An exposed loop phenylalanine marks one end of the binding site on the target, an anti-sigma factor antagonist from Spirochaetota. Beside it, a helix leads back to a cluster of serines.

Target sequence: MDNINIAKDVRPGCVLLTVTGAVSSYTYGEFESRVHGALKENHVVLDLSGVTAMSSSGLGVLISAYDEGLKYQRRLCILNPSESVRRAIELTGFSEMFTVIKSLDELD

Starting nanobody (VHH) sequence: QLQLVESGGGLVQAGGSLRLSCTASGSVSDVGWFRQGPGKEREFVAYIFEDLNFIYYADSVKGRFTISRDNAKNTLYLQMNSLKSEDTAVYYCAAEESDDLDLEVWGKGTRVTVSS

Folding the sequences together gives this model.
């Protein structure tokens, strides 16, 4: 059974979500709820370094969250995507859509 | 093994329309269309995220292309209207199997040529 863990850290100017585990057809709902919920609070940074697998459902959440963030004039940034996440993004050709950073220092 | 077969490609004049089909040998979950133009990298066109009830289009095709599916026939469609020379490409369908999160299956592609 796939597991996902999402830790939330409210920071000045953004909400940091640290995601560990698989983003799959079994776990995408929690991922979606947490990401969209955070976007209603502030700009969101997703630390995806601990993501072990990213399905098309997970990519769909990222895309929908990006579009939803535009409604609130809020950004969605990806911090340190794992190899699995990077491959998934590159496979679909969406790599130019997302802001990818290597550390939180890049936000300023 | 899941197989995807595209059809409906051909030569069409700019401003024209064409409808592509992709028939799957079995049930698929998330499914969509990609294309590769001459000398270009493969790019996303349109995709159905089944569980999210969400359809996403590339900006270059929004308002001109419509993706749909007929689950009874295991068939995905791409209706392409107001075609431009820039739409010239080999079009591929790709799908994730309903029960396998890590498999991506691609068709052989169907060629679309838009003449000016």
């Amino acid at each position: 059974m796939d597991n996902i863990n999402i830790a939330k850290d409210v920071r000045p100017g953004c909400v940091l979500l640290t995601v560990t585990g698989a983003v799959s057809s079994y776990t995408y709902g929690e991922f979606e709820s947490r990401v969209h919920g955070a976007l209603k609070e502030n700009h969101v940074v997703l630390d995806l370094s601990g993501v072990t697998a990213m399905s098309s459902s997970g990519l769909g959440v990222l895309i929908s969250a990006y579009d939803e963030g535009l409604k609130y004039q809020r950004r969605l940034c990806i911090l340190n995507p794992s190899e699995s996440v990077r491959r998934a993004i590159e496979l679909t050709g969406f790599s130019e859509m997302f802001t990818v950073i290597k550390s939180l220092d890049e936000l300023d | 093994q899941l197989q995807l077969v595209e059809s409906g490609g051909g030569l069409v004049q700019a401003g024209g329309s064409l409808r592509l089909s992709c028939t799957a040998s079995g049930s698929v979950s998330d499914v969509g269309w990609f294309r590769q133009g001459p000398g270009k990298e493969r790019e996303f066109v349109a995709y159905i995220f089944e569980d999210l009830n969400f359809i996403y289009y590339a900006d270059s095709v929004k308002g001109r292309f419509t993706i749909s599916r007929d689950n009874a026939k295991n068939t995905l469609y791409l209706q392409m209207n107001s075609l431009k020379s820039e739409d010239t490409a080999v079009y591929y369908c790709a799908a994730e199997e309903s029960d396998d999160l890590d498999l991506e299956v691609w068709g052989k592609g169907t060629r679309v040529t838009v003449s000016s």

All structures and effects on binding are computed estimates, presumably reasonable but never measured. Numbering is sequential along each chain, not by an antibody scheme, and residues belong to the binder unless assigned to the target. The starting design is the first lead.

Under p.Phe49Thr, p.Glu96Tyr, p.Leu101His and p.Glu104Ile, predicted affinity falls sharply. In the current lead, Phe49 rests on target Ser56, Gly60 and Ile63, and Glu96 hydrogen-bonds to target Ser56. Leu101 and Glu104 meet target Ser24 and Leu91, respectively. The mutant cannot be placed reliably, so no single loss can be blamed.

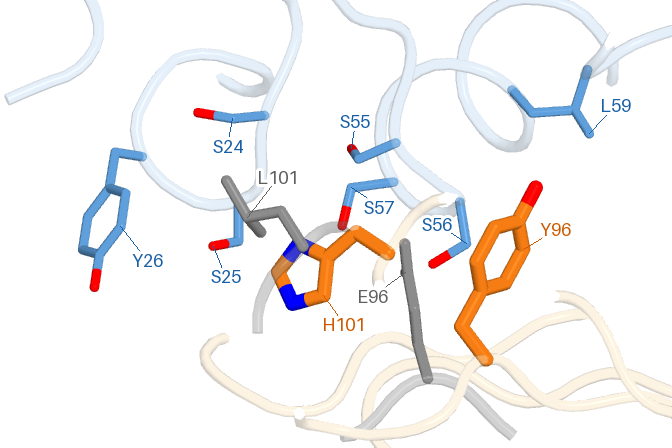
The mutations p.Leu101His and p.Glu96Tyr near target Ser24 and Ser56, with old side chains gray, new ones orange and target residues blue. Each close-up shows one of several predicted models, with close polar atoms joined by dashes; the text goes by what most predictions agree on, which may be fewer bonds.

In the mutant with p.Asp30Ser, p.Asp51Thr, p.Phe54Arg and p.Glu96His, predicted recognition is far poorer than in the current lead. Asp30 and Glu96 had hydrogen-bonded to the target serine cluster, Asp51 had lain against target Tyr28, and Phe54 had covered target Ile63 and Ser64. No dependable complex emerges, perhaps because several polar and hydrophobic supports change together.

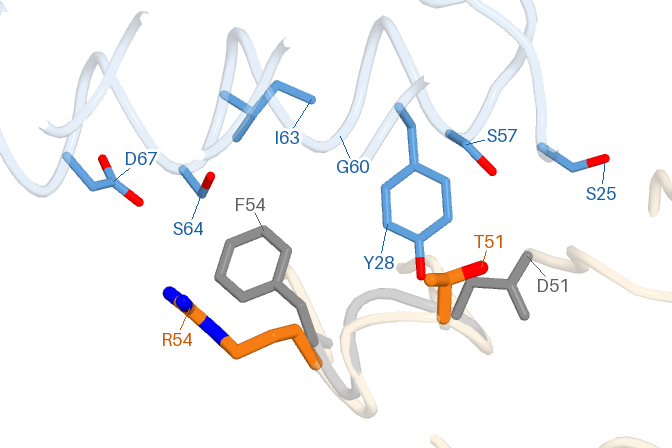
The mutations p.Phe54Arg and p.Asp51Thr, laid onto the earlier pose, near target Tyr28, Ile63 and Ser64.

The sequence containing p.Asp51Gly and p.Glu96Ile is predicted to bind about as tightly as the current lead and is not retained. Gly51 keeps the hydrogen bond to target Tyr28, which needs only the binder's backbone. Ile96 trades hydrogen bonds to target Ser56 for packing, and new bonds from Asp99 to target Ser25 may compensate.

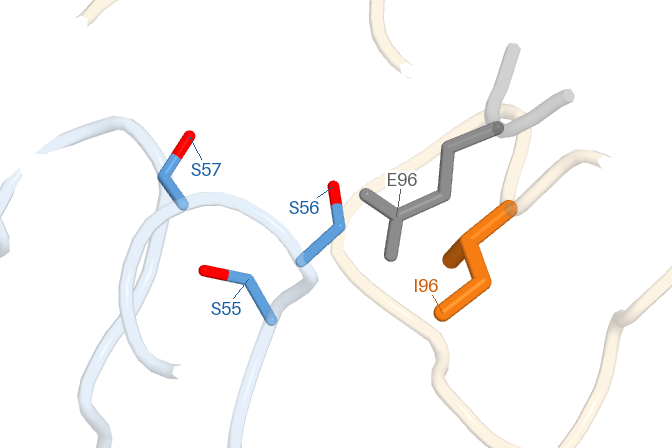
The mutation p.Glu96Ile beside target Ser55, Ser56 and Ser57.

Under p.Leu52Ile and p.Glu104Gln, predicted affinity rises, and this mutant becomes the current lead. Ile52 keeps leucine's contacts with target Tyr28, Gly60 and Val61 and also reaches target Glu32, while Asp51 gains a hydrogen bond to target Ser57. Gln104 sheds a charge and only grazes target Leu91. Either mutation could be responsible.

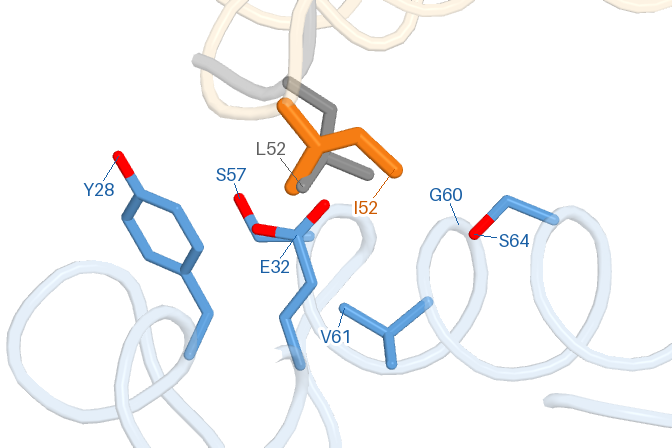
The mutation p.Leu52Ile among target Tyr28, Glu32, Gly60 and Val61.

In the mutant with p.Asp99Ser and p.Leu101Tyr, modelled recognition is poorer. Ser99 loses aspartate's faint contact with target Ser25 and Tyr26, while Tyr101 lies against target Ser55 as leucine did. These small changes do not clearly explain the decline.

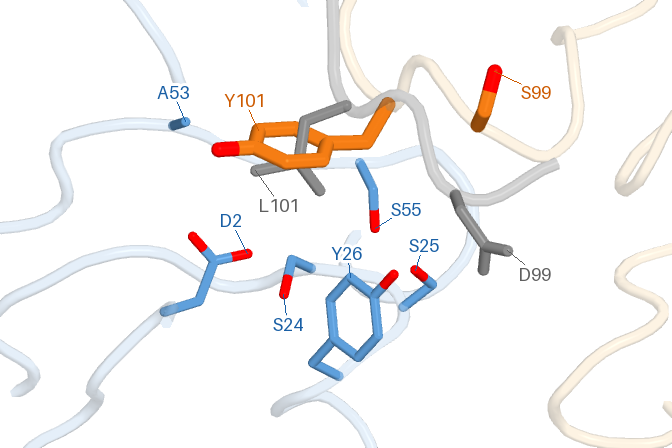
The mutations p.Leu101Tyr and p.Asp99Ser near target Ser25, Tyr26 and Ser55.

The sequence containing p.Phe54Tyr, p.Glu96Gly, p.Ser98Gly and p.Leu101Val is expected to bind more loosely. Tyr54 exchanges contact with target Ile63 for a hydrogen bond to target Asp67, and Val101 adds contacts with target Ser56, Leu59 and Ala88. Gly96 abandons target Ser55 and Ser56, and position 98 stays unengaged. That loss, with the flexibility of added glycines, may outweigh the gains.

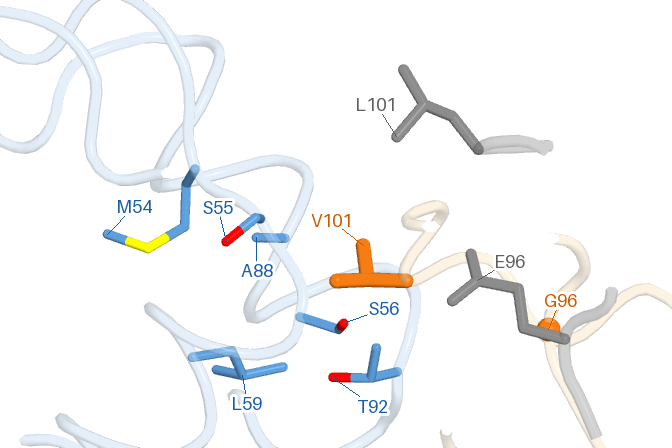
The mutations p.Leu101Val and p.Glu96Gly near target Ser56, Leu59 and Ala88, with the old binder laid onto the new pose.

Under p.Phe54Leu and p.Leu101Ile, computed affinity hardly moves, and the current lead stands. Ile101 leaves target Ser55 for target Ser56 and Ala88 and pairs its backbone with that of target Met54. The smaller Leu54 loses target Ile63, so gain and loss may cancel.

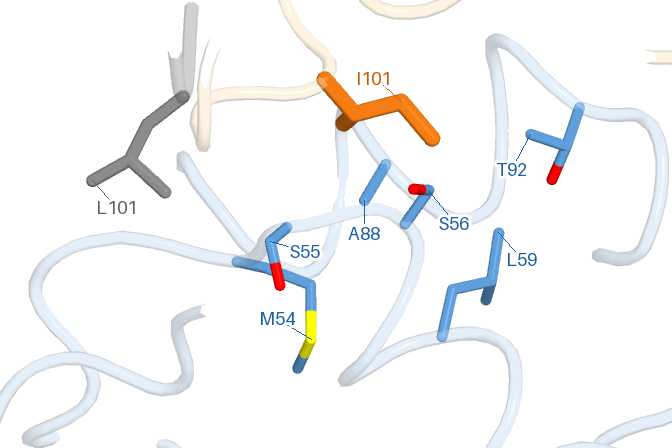
The mutation p.Leu101Ile near target Met54, Ser56 and Ala88, with the old binder laid onto the new pose.

In the mutant with p.Ser29Phe, p.Val31Ser, p.Glu96Val and p.Leu101Val, predicted recognition is greatly improved, and all four mutations are carried forward. Val101 moves from target Ser55 to target Ser56, Ala88 and Thr92, whose small side chains plausibly suit a compact partner. Val96 gives up glutamate's hydrogen bonds, Phe29 only brushes target Ser57, and position 31 makes no lasting contact. Elsewhere, Phe34 and Tyr47 close on target Phe94, and Asp99 now hydrogen-bonds to the serine cluster in place of Glu96. The gain seems to reflect a resettled interface and cannot be assigned to one mutation.

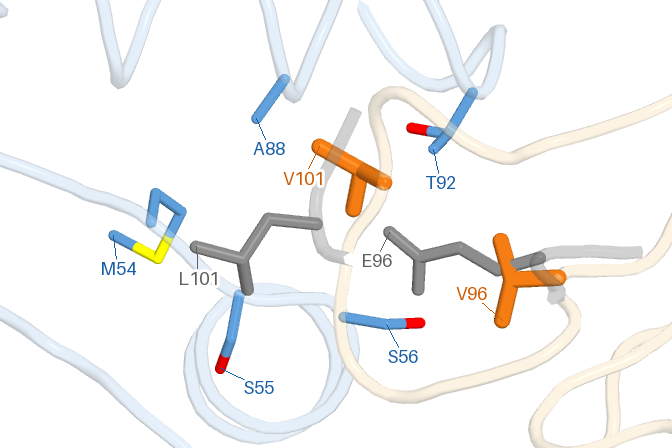
The mutations p.Leu101Val and p.Glu96Val near target Ser56, Ala88 and Thr92, with the old binder laid onto the new pose.

The sequence containing p.Asp30Lys and p.Phe49Trp is predicted to bind far more loosely. In the current lead, Asp30 hydrogen-bonds to target Ser56, and Phe49 fits against target Gly60, Ile63 and Phe94. A reversed charge or an oversized ring could disrupt this, but the mutant's placement is too uncertain to tell.

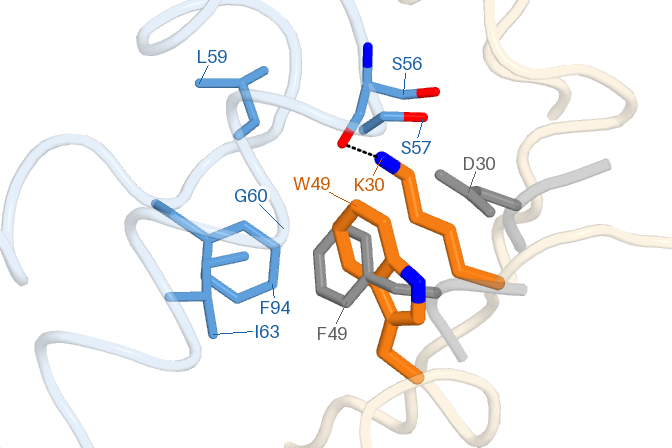
The mutations p.Phe49Trp and p.Asp30Lys near target Ser56, Gly60, Ile63 and Phe94.

Under p.Asp99His and p.Gln104Leu, predicted affinity drops steeply. Asp99 had hydrogen-bonded to the side chains of target Ser55 and Ser57 and the backbone of target Ser56 and Ser57, whereas His99 merely touches target Ser25. A carboxylate can accept bonds from hydroxyls and backbone amides at once, a role histidine probably cannot fill. Leu104, lacking an amide, also loses the bond to the backbone of target Leu91.

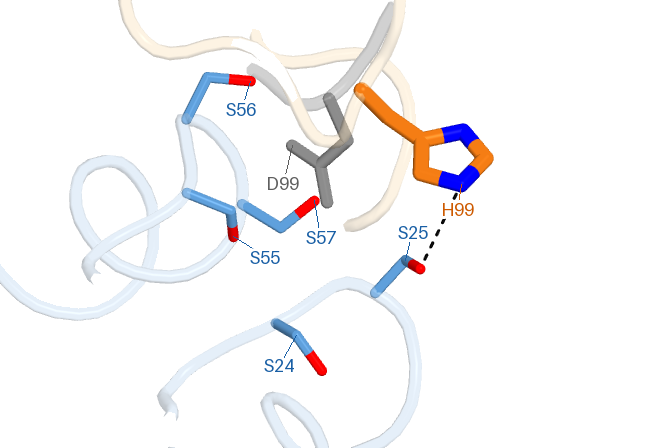
The mutation p.Asp99His beside target Ser25, Ser55, Ser56 and Ser57.

In the mutant with p.Tyr47Ser, p.Ile52Leu, p.Asp102Ser and p.Gln104Arg, computed recognition is far poorer. The mutations remove the ring that met target Phe94 and the acid that paired with target Arg87, and alter side chains facing target Val61 and Leu91. Without a trustworthy binding geometry, their effects cannot be separated.

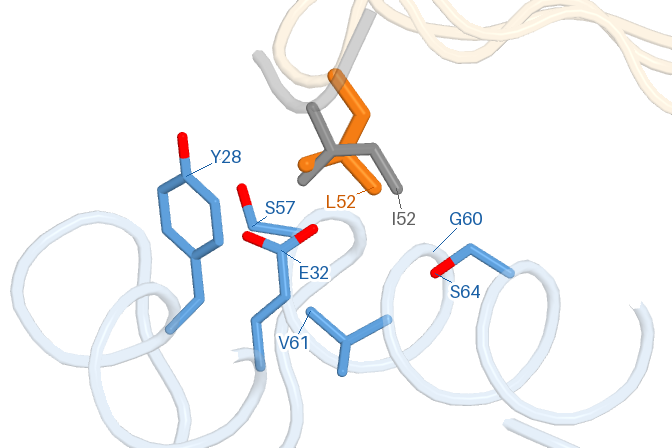
The mutation p.Ile52Leu near target Tyr28, Gly60 and Val61.

The sequence containing p.Asp51Gly and p.Asp102Gly is expected to bind with roughly unchanged tightness and is not adopted. Gly51 again preserves the backbone bond to target Tyr28. Gly102 loses the salt bridge to target Arg87, while Asp100 gains hydrogen bonds to target Ser25. Both replaced aspartates appear dispensable, at least when the loop can adjust.

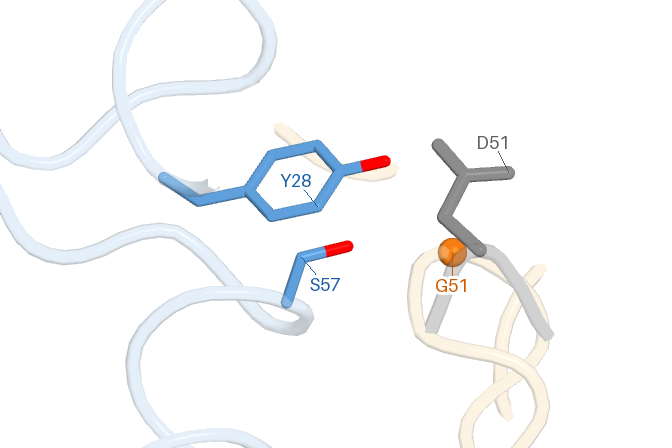
The mutation p.Asp51Gly beside target Tyr28 and Ser57.

Under p.Phe49His and p.Ile52Asn, modelled affinity moves far downward. The original side chains cover target Gly60 and its hydrophobic neighbours, where the absence of a side chain exposes the helix surface. Polar replacements probably suit this patch poorly, although no reliable complex is available to show it.

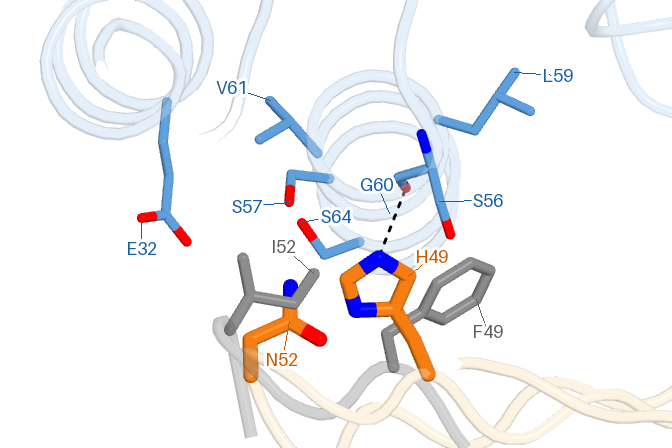
The mutations p.Phe49His and p.Ile52Asn around target Gly60 and Val61.

In the mutant with p.Tyr47Phe, p.Val96Asp, p.Asp99Ser and p.Asp102Asn, predicted recognition is much poorer. Phe47 still meets target Phe94, and Asp96, like valine, only skims target Ser56. Ser99 bonds to that serine solely through its own backbone, and Asn102 trades the salt bridge for contact with target Leu91. Since losing that bridge was tolerated earlier, the missing Asp99 carboxylate is the likelier cause.

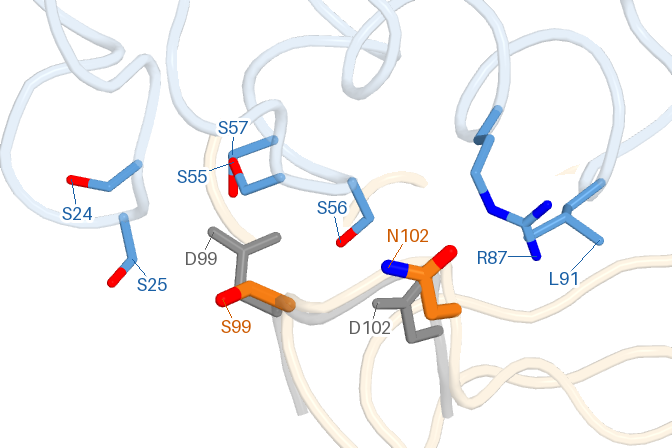
The mutations p.Asp99Ser and p.Asp102Asn near target Ser56, Arg87 and Leu91.

The sequence containing p.Phe49Tyr and p.Asp99Asn is predicted to bind much more loosely. Tyr49 keeps target Gly60 and Ile63 but loses target Phe94. Asn99 retains bonds to target Ser56 and Ser57 but loses target Ser55 and Ser25. Both mutations are conservative, suggesting that at least one position has exacting chemical needs.

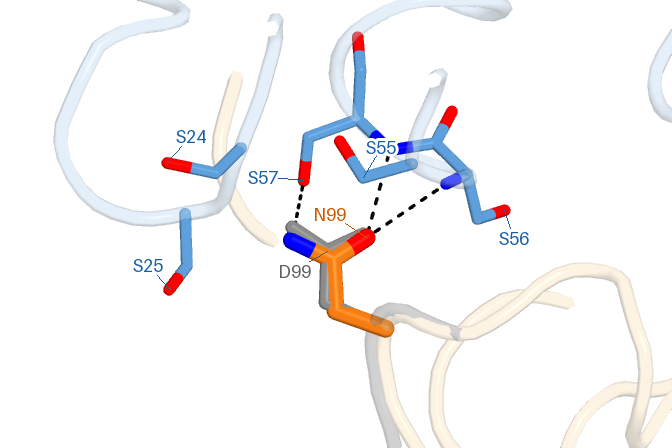
The mutation p.Asp99Asn beside target Ser25, Ser55, Ser56 and Ser57.

Under p.Asp51Trp, p.Ile52Ala, p.Val101Glu and p.Asp102Tyr, computed affinity falls heavily. The mutations add bulk near target Tyr28, shrink the side chain on target Val61, place a charge near target Ala88 and remove the partner of target Arg87. Any could contribute, as the mutant finds no convincing orientation.

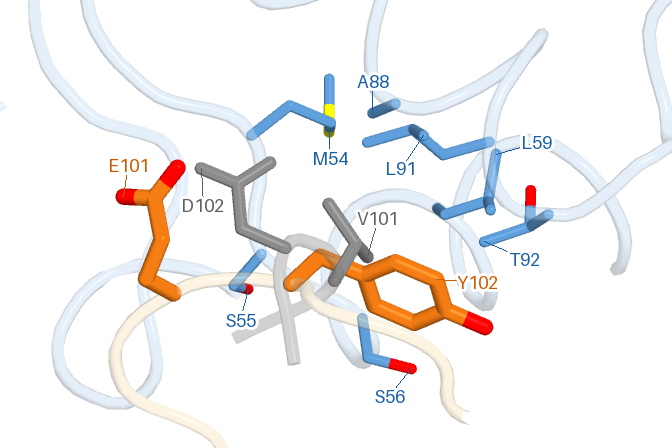
The mutations p.Val101Glu and p.Asp102Tyr, laid onto the earlier pose, near target Ala88, Leu91 and Thr92.

In the mutant with p.Asp51Lys, p.Val96Ser, p.Asp99His and p.Gln104Tyr, modelled recognition is far poorer. His99 again keeps only target Ser25, Lys51 loses the backbone bond to target Tyr28, and Tyr104 leaves target Leu91 and Thr92. Position 96 remains marginal. The widespread loss of hydrogen bonds plausibly explains the result.

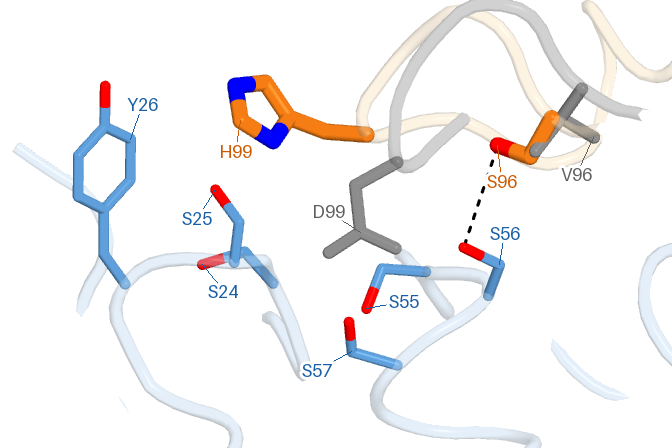
The mutations p.Asp99His and p.Val96Ser near target Ser25, Ser55, Ser56 and Ser57.

The sequence containing p.Ile52Leu and p.Asp99Glu is expected to bind more loosely. Leu52 touches the same residues as isoleucine. Glu99 still hydrogen-bonds to target Ser55 and Ser57, but its side chain no longer engages the backbone of target Ser56 and Ser57. The longer acid may fit less well, though an effect of Leu52 cannot be excluded.

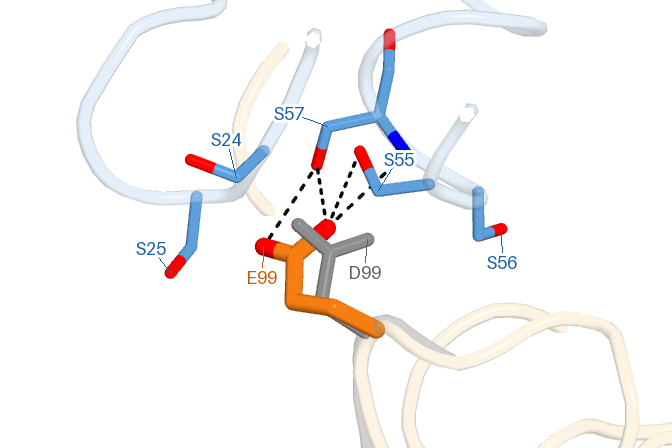
The mutation p.Asp99Glu beside target Ser25, Ser55, Ser56 and Ser57.

The best design overall carries p.Ser29Phe, p.Val31Ser, p.Leu52Ile, p.Glu96Val, p.Leu101Val and p.Glu104Gln. Its interface is confidently modelled, and it is predicted to bind far better than the starting design.

Final sequence: QLQLVESGGGLVQAGGSLRLSCTASGSVFDSGWFRQGPGKEREFVAYIFEDINFIYYADSVKGRFTISRDNAKNTLYLQMNSLKSEDTAVYYCAAVESDDVDLQVWGKGTRVTVSS

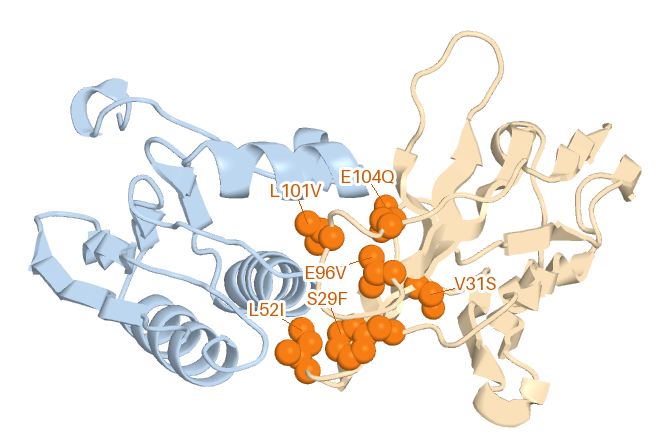
The whole final complex, with the target pale blue, the binder pale orange and side chains that differ from the start as orange spheres.

The predictions favor a binder that pairs a short acid with the serine cluster and covers the adjacent hydrophobic surface. Asp99 supplies the acid for target Ser55 to Ser57, supported by Asp30. Phe49 and Ile52 cover the helix around target Gly60, Phe54 and Tyr56 meet target Ile63, and the aromatic Phe34, Phe44 and Tyr47 gather around target Phe94. Compact valines at 96 and 101 are favored in this setting, as is Gln104, whose amide reaches the backbone of target Leu91. Positions 51 and 102 tolerate glycine. Because mutations always came in groups, these preferences remain inferences. The predictions argue against replacing Phe49, making position 52 or 101 polar, or changing the charge or length of Asp99 once it engages the serine cluster.